The target is a DsrE family protein from Archaeoglobaceae.

Target sequence: MPKLLVIISSGKEAKEKAKTGVLFAANSIKFGWAEKVEVVFFGASEEMLAEDEEFRQMVVDSFKDYKPLACRFIAESKGISDKLDFVRVEYVGKIINELIDEGFVPLVF

Starting nanobody (VHH), numbered sequentially rather than by an antibody scheme: QLQLVESGGGLVQAGGSMRLSCAASRFISILDMGWHRQAPGKQRELVAKIEYKSTSYADSVKGRFTISRDNTKNTVYLQMNSLKVEDTAVYYCAAKRAHYNWDYWGQGTQVTVSS

This is the structural model for those sequences.
Amino acid sequence: MPKLLVIISSGKEAKEKAKTGVLFAANSIKFGWAEKVEVVFFGASEEMLAEDEEFRQMVVDSFKDYKPLACRFIAESKGISDKLDFVRVEYVGKIINELIDEGFVPLVF
Amino acid sequence: QLQLVESGGGLVQAGGSMRLSCAASRFISILDMGWHRQAPGKQRELVAKIEYKSTSYADSVKGRFTISRDNTKNTVYLQMNSLKVEDTAVYYCAAKRAHYNWDYWGQGTQVTVSS
């Protein structure tokens, strides 16, 4: 079974694409389709997490026992870190590369 | 390959203090980290856990032990104060992602508390 790195970058301009990534990652965890799943919000999706109540609630419901990552640099530069306490806010650049080095397959939404 | 290496164990008198360290080879900031212990003839037990912004402790060590981490050094610590003879055990550093099992383990470090 694969190890998946699901990167969700799309924001409000492509909200359905971001939602598809959330559902794919959540279902991969729920149904055991992958050995491991890591989820990273990286880009415009982070503002959508902070500002879109529907998207936020979807993410909370999908991952309540699993803590997805969000990029700290983007969260801080946009001043939204305090609105993202339901995810793990980290400097994800090195983490993404280290996950790929451990055999995680990246998928971008 | 994530590797975990414990250090800081040894012999200490009851009432004393000791600090254990666990060096991780990479990115502990995304991992849940824990200290487990196994006394002779007993099952391994979780004594302290650190998740993203929260910590938890077994009742037997609450108020005496403190788990912490330094993400810049990829290191997790267990500060053990007011040590008791019943704290004598091999202490293991362990890691996991939030909803997965403890999948990464160190070799263990012996802590012996003498009366």

All structures and outcomes described here are model predictions, and none has been checked by experiment.

## Candidate 1: positions 29 and 97

With Ser29→Val in CDR1 and Arg97→Tyr in CDR3, the nanobody is predicted to bind better than the starting design and becomes the incumbent, the best design so far. Ser29 only grazes the target, whereas Val29 rests against its Glu90 and Ile95. Arg97 forms a salt bridge with target Glu38 and hydrogen bonds to Tyr66 and the Lys67 backbone, but lies near the similarly charged Arg88. Tyr97 instead packs against target Lys36, Glu38, Leu99 and Phe104.

The added nonpolar contact plausibly outweighs the lost polar interactions, which include a salt bridge from binder Asp32 to target Arg88. Neither mutation can be credited alone.

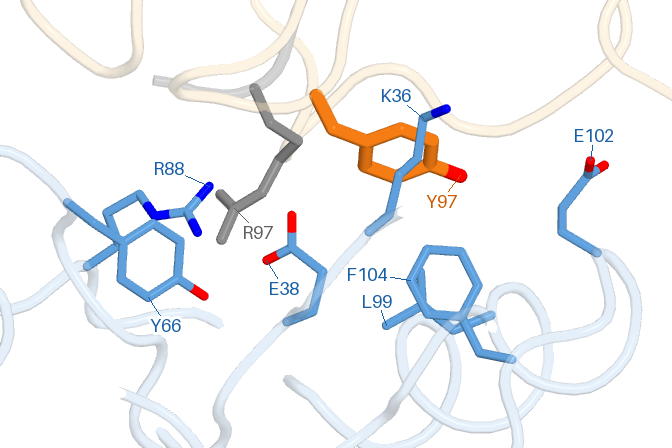
Arg97→Tyr, with the old side chain in gray, the new one in orange, and target residues including Lys36, Glu38, Leu99 and Phe104 in blue. Only one of the repeated predictions is pictured each time, with dashes for its possible hydrogen bonds; the discussion ignores those that don't recur across predictions.

## Candidate 2: position 100

Tyr100→Gln in CDR3 gives a poorer predicted binder than the incumbent. Both side chains lie against target Lys36, but the hydrogen bond moves from the target backbone at Val37, in a strand, to Glu35, in a loop. The strand may be the more useful attachment point.

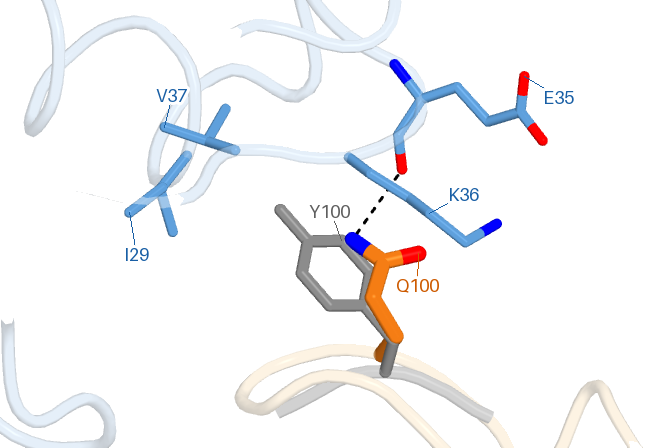
Tyr100→Gln beside target Glu35, Lys36 and Val37.

## Candidate 3: positions 27 and 100

Combining Phe27→Lys in CDR1 with Tyr100→Met is computed to be strongly unfavorable. In the incumbent, Phe27 lies on a target helix at Glu98 and Leu99, while Tyr100 bonds to the target's Val37 backbone. The variant cannot be placed reliably on the target, so its contacts are unknown, and either lost ring could be responsible.

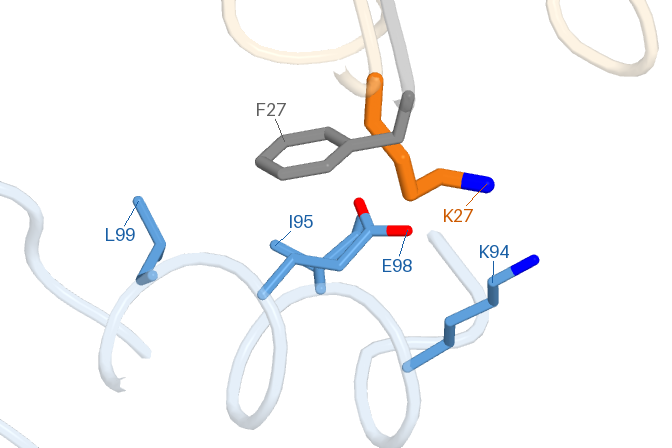
Phe27→Lys near target Lys94, Ile95, Glu98 and Leu99.

## Candidate 4: position 97

The Tyr97→Glu variant is predicted to bind far worse, and no dependable complex emerges. Glutamate removes the ring that covers target Leu99 and Phe104 and would bring a negative charge close to target Glu38. Lost packing and charge repulsion are both likely costs.

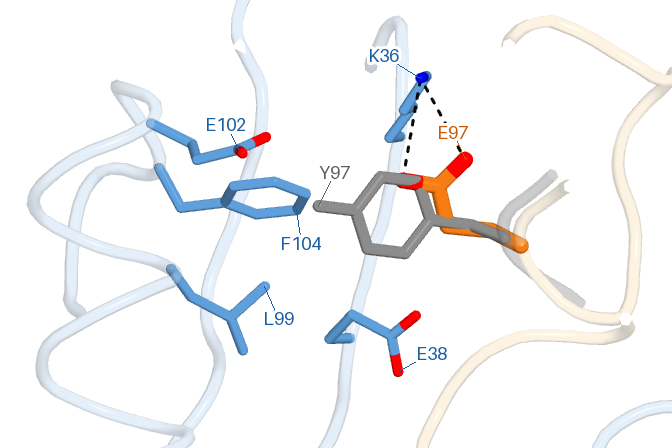
Tyr97→Glu among target Lys36, Glu38, Leu99, Glu102 and Phe104.

## Candidate 5: position 99

His99→Glu in CDR3 makes a much poorer predicted binder. The incumbent's histidine sits against a target loop at Asp65 and Tyr66 and hydrogen bonds to the Asp65 backbone. The variant's binding geometry is uncertain, but a carboxylate would probably be repelled by that aspartate and be a poor substitute for a ring beside the tyrosine.

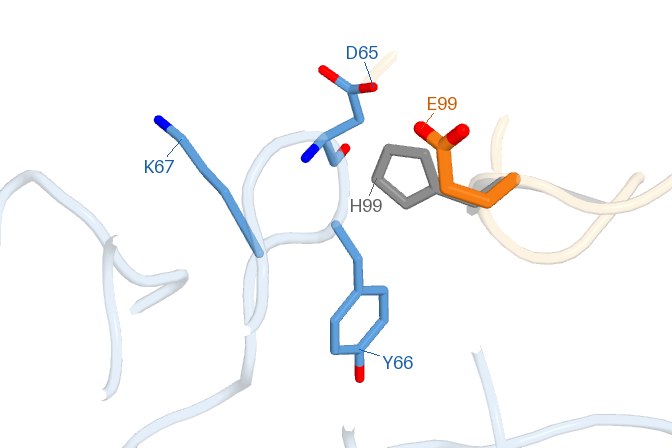
His99→Glu next to target Asp65, Tyr66 and Lys67.

## Candidate 6: positions 26 and 103

Arg26→Tyr in CDR1 and Asp103→Tyr in CDR3 are together computed to be highly unfavorable. Arg26 forms salt bridges with Glu98, Asp101 and Glu102 on the target helix, and Asp103 pairs with target Lys36. Neutral tyrosines cannot replace these charge pairs, which may be why no convincing bound arrangement is found. The separate cost of each mutation is unknown.

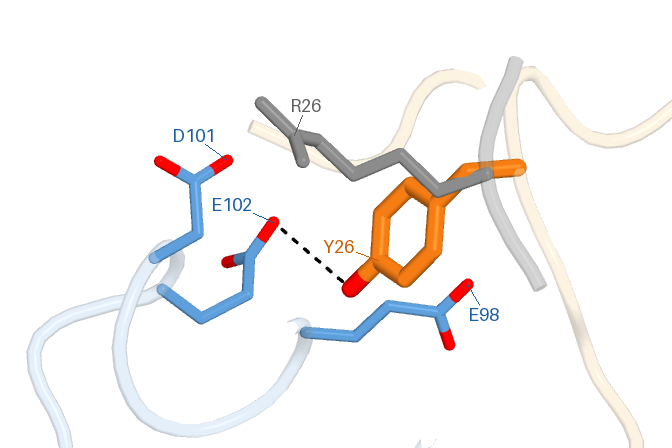
Arg26→Tyr facing target Glu98, Asp101 and Glu102.

## Candidate 7: positions 26 and 99

Carrying Arg26→Glu and His99→Tyr, this candidate is predicted to bind far worse and has no trustworthy placement. Reversing the charge at position 26 would set an acid against the target's acidic helix, a reasonable suspect. The bulkier Tyr99 might also fit badly at target Asp65 and Tyr66.

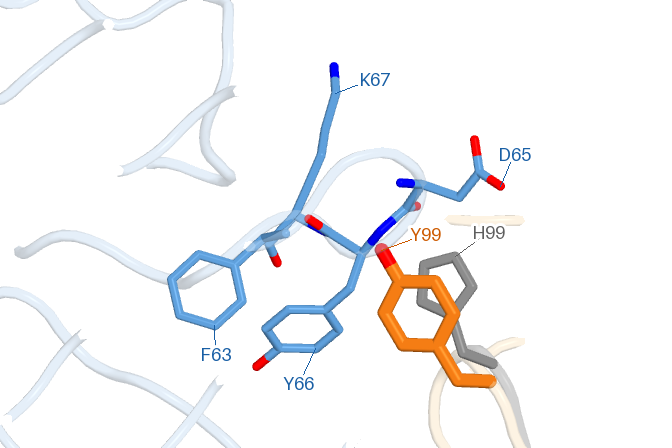
His99→Tyr near target Phe63, Asp65, Tyr66 and Lys67, with the variant superimposed on the incumbent's pose.

## Candidate 8: positions 27 and 99

Pairing Phe27→Lys with His99→Phe yields a much poorer predicted binder, whose contacts cannot be assigned with confidence. Lysine removes the ring from target Glu98 and Leu99, while phenylalanine keeps a ring at binder position 99 but lacks histidine's hydrogen-bonding nitrogens. Lys27 is shared with candidate 3, which casts suspicion on it without isolating its effect.

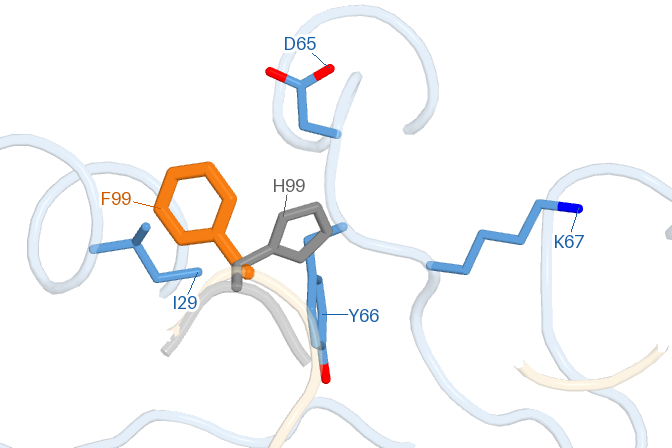
His99→Phe beside target Ile29, Asp65, Tyr66 and Lys67.

## Candidate 9: positions 30 and 100

Ile30→Tyr in CDR1, together with Tyr100→Gly, is computed to be favorable, and both mutations pass into the new incumbent. Tyr30 keeps isoleucine's packing against target Leu69, Ile95 and Leu99 and its backbone hydrogen bond to Arg88, and adds a hydrogen bond to Glu98.

Gly100 makes no lasting contact, but binder His99 takes over the hydrogen bond to the target's Val37 backbone. Glycine's flexibility may let CDR3 rearrange and preserve the attachment that Gln100 gives up, although the two mutations cannot be judged separately. Elsewhere, binder Tyr52 gains contact with target Glu90, Tyr97 loses contact with target Glu38, and Asp103 approaches the like charge of target Glu35.

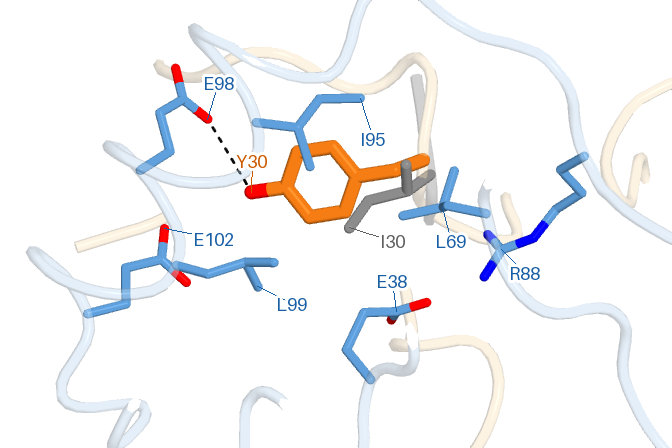
Ile30→Tyr among target Leu69, Arg88, Ile95, Glu98 and Leu99.

## Candidate 10: positions 27 and 30

With Phe27→Lys and Tyr30→Lys, the nanobody is predicted to bind far worse than the new incumbent. The two rings cover target Leu69, Lys94, Ile95, Glu98 and Leu99, and without them no clear binding mode appears. Although the helix carries several acids, this part of it seems to need nonpolar packing more than positive charge.

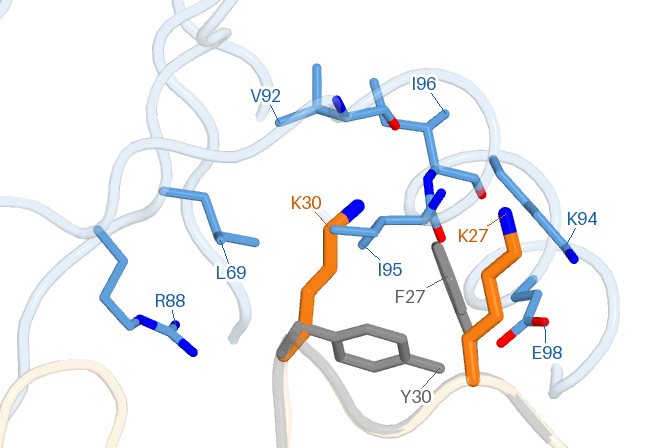
Phe27→Lys and Tyr30→Lys, overlaid on the incumbent's pose, near target Leu69, Lys94, Ile95 and Glu98.

## Candidate 11: positions 30 and 97

The double mutation Tyr30→Trp and Tyr97→Trp is computed to be strongly unfavorable. Both tyrosines touch target Leu99, so two larger rings might crowd the same patch, and Tyr30's hydrogen bond to target Glu98 could be lost. With no reliable structure for the variant, this remains conjecture.

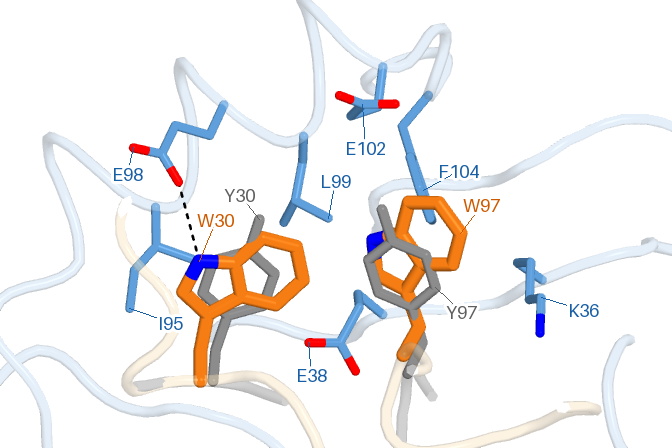
Tyr30→Trp and Tyr97→Trp around target Lys36, Ile95, Glu98, Leu99 and Phe104.

## Candidate 12: positions 30 and 52

The reversion Tyr30→Ile, combined with Tyr52→Trp in CDR2, is predicted to bind about as well as the incumbent, which stays in place. Ile30 retains the nonpolar contacts and backbone bond but loses the hydrogen bond to target Glu98. Tyr52 lies against target Arg88 and Glu90 and bonds to the Val89 backbone, whereas Trp52 drops that bond and spreads across target Lys67, Phe86, Val87 and Arg88.

Binder Leu2 and Ala98 also gain backbone hydrogen bonds, to target Glu102 and Glu38 respectively. Gains and losses may cancel, or both mutations may be nearly neutral.

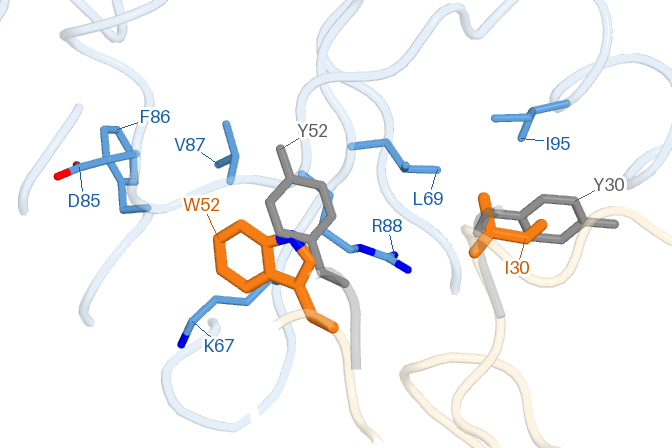
Tyr30→Ile and Tyr52→Trp with target Lys67, Leu69, Phe86, Val87, Arg88 and Ile95.

## Candidate 13: position 99

His99→Ala produces a poorer predicted binder. In this incumbent, histidine touches target Ile29, Lys36, Val37 and Tyr66 and hydrogen bonds to the Val37 backbone. Alanine reaches only target Ile29 and Tyr66. As in candidate 2, the result suggests that a hold on the Val37 strand matters.

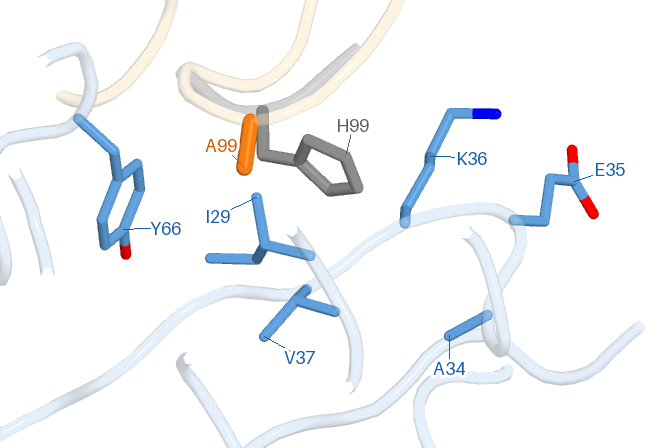
His99→Ala among target Ile29, Lys36, Val37 and Tyr66.

## Candidate 14: position 31

The CDR1 variant Leu31→Lys is predicted to bind better and becomes the incumbent. Leucine has no persistent contact with the target, while lysine forms a salt bridge with its Glu102.

The neighbors adjust. Binder Arg26 gives up its own bridge to Glu102, and Tyr97 gains contact with that residue. Tyr30 shifts its hydrogen bond from target Glu98 to Glu102, packing against Glu98 and leaving Leu69. The benefit plausibly comes from adding a complementary charge at an unused position, without sacrificing a ring as the lysines at 27 and 30 do.

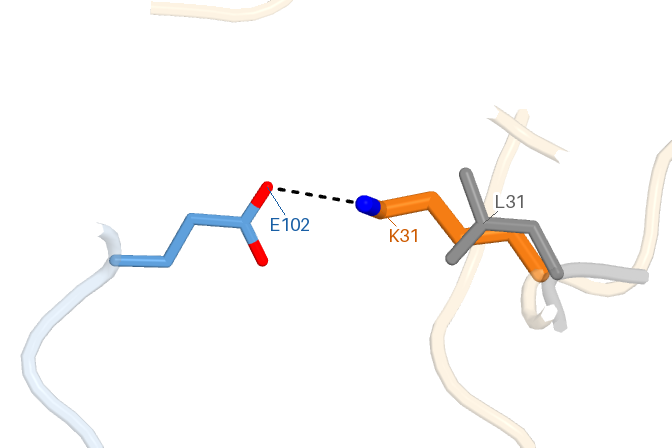
Leu31→Lys beside target Glu102.

## Candidate 15: position 52

Tyr52→Gln is computed to be highly unfavorable and leaves the binding geometry unresolved. Tyrosine lies along a target strand at Arg88 and Glu90 and hydrogen bonds to the Val89 backbone. Glutamine can form hydrogen bonds too, but has less reach and no broad ring. Since tryptophan is tolerated in candidate 12 without the Val89 bond, aromatic packing is probably the main requirement.

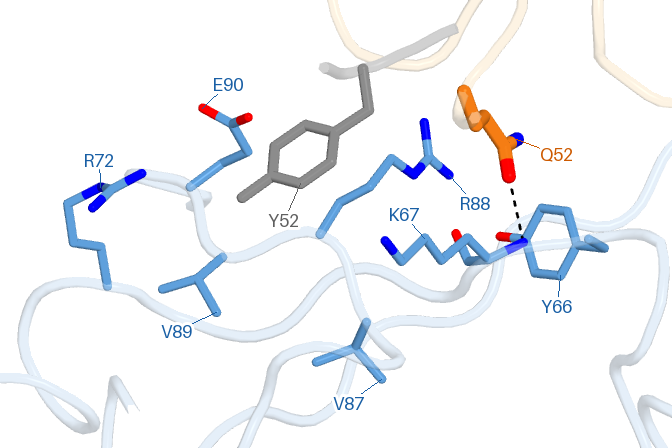
Tyr52→Gln near target Val87, Arg88, Val89 and Glu90.

## Candidate 16: position 27

With Phe27→Ile, the design is predicted to bind worse. Isoleucine touches the same target residues, Lys94, Ile95 and Glu98, and even adds a backbone hydrogen bond to Glu98, so its own contacts do not explain the result. The cost may lie nearby: binder Val29 slips from target Ile95 to Glu90, and Tyr30 loses its contacts with target Glu98 and Glu102, although Arg26 regains its bridge to Glu102.

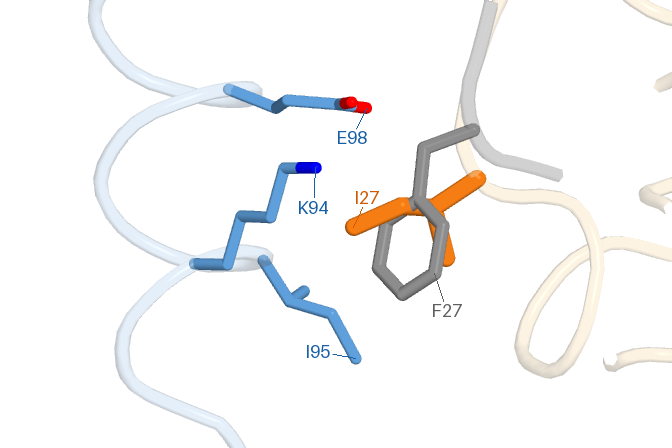
Phe27→Ile against target Lys94, Ile95 and Glu98.

## Candidate 17: position 99

His99→Ala, now in the incumbent that carries Lys31, is again computed to be unfavorable. Alanine keeps contact with target Ile29 and Tyr66 but loses Lys36 and the Val37 backbone bond. Binder Tyr30, Lys31 and Tyr97 also lose interactions with target Glu102, while Arg26 regains one. This suggests that His99 helps position the wider interface.

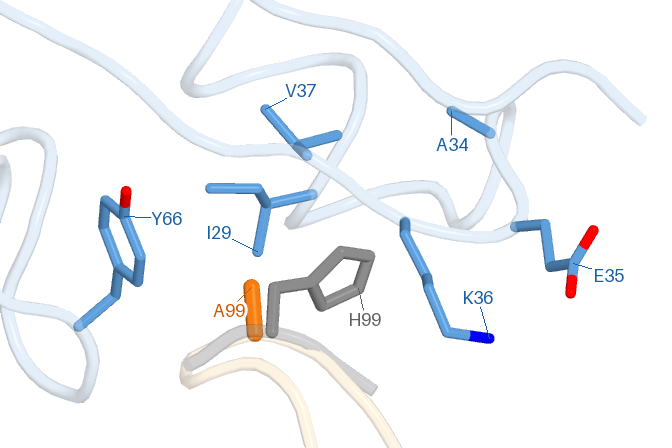
His99→Ala with target Ile29, Ala34, Glu35, Lys36, Val37 and Tyr66.

## Candidate 18: position 97

Tyr97→Asp makes a far poorer predicted binder, with no credible bound structure. The incumbent's tyrosine contacts target Lys36, Leu99, Glu102 and Phe104 and hydrogen bonds to Glu102. Like glutamate in candidate 4, aspartate would probably leave the nonpolar patch uncovered and be repelled by the nearby acids.

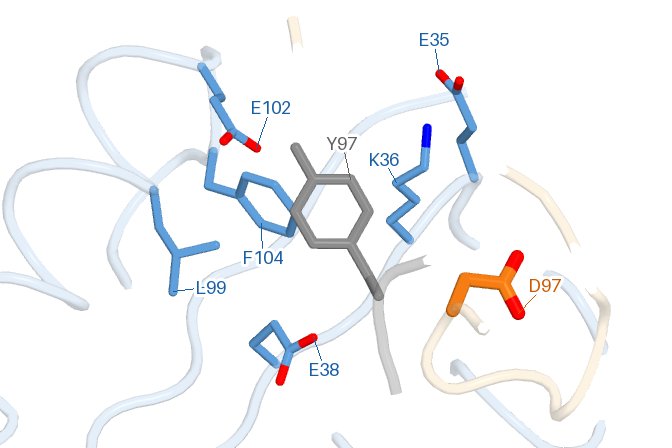
Tyr97→Asp among target Lys36, Glu38, Leu99, Glu102 and Phe104.

## The resulting design

Candidate 14 is the best of the series and is predicted to bind far better than the starting nanobody, with a confidently modelled interface. It carries Ser29→Val, Ile30→Tyr, Leu31→Lys, Arg97→Tyr and Tyr100→Gly.

Final sequence: QLQLVESGGGLVQAGGSMRLSCAASRFIVYKDMGWHRQAPGKQRELVAKIEYKSTSYADSVKGRFTISRDNTKNTVYLQMNSLKVEDTAVYYCAAKYAHGNWDYWGQGTQVTVSS

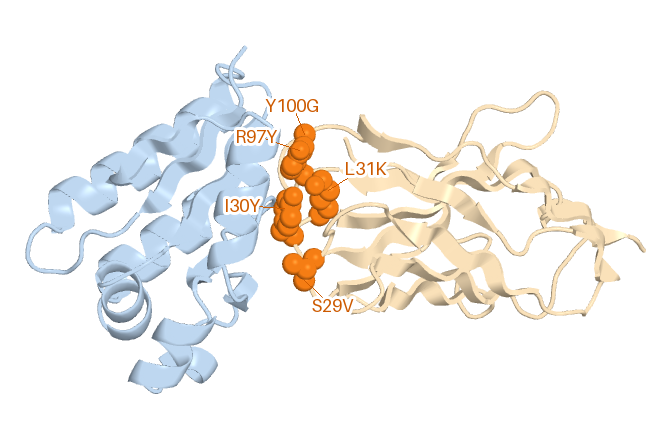
The whole final complex, with the target in pale blue, the binder in pale orange and the side chains that differ from the start as orange spheres.

## What the predictions favor

Along the target helix from Lys94 to Glu102, the predictions favor nonpolar packing flanked by positive charge. Binder Phe27, Val29, Tyr30 and Tyr97 cover target Ile95, Leu99 and nearby Phe104, while Arg26 and Lys31 pair with target Glu98, Asp101 and Glu102. Phenylalanine is preferred to isoleucine at binder position 27, whereas position 30 accepts tyrosine or, at least alongside Trp52, isoleucine.

At the target's strands, the favored binder has an aromatic residue at position 52 against Arg88, and a histidine at 99 that bonds to the Val37 backbone. With that bond in place, position 100 can be glycine. Binder Asp103 pairs with target Lys36, although its contribution is never isolated.

The clearest things to avoid are acids at binder positions 97 and 99, glutamine at 52 and alanine at 99. Lysine at 27 or 30, tryptophan at both 30 and 97, and replacement of Arg26 are also disfavored, though that evidence comes only from paired mutations.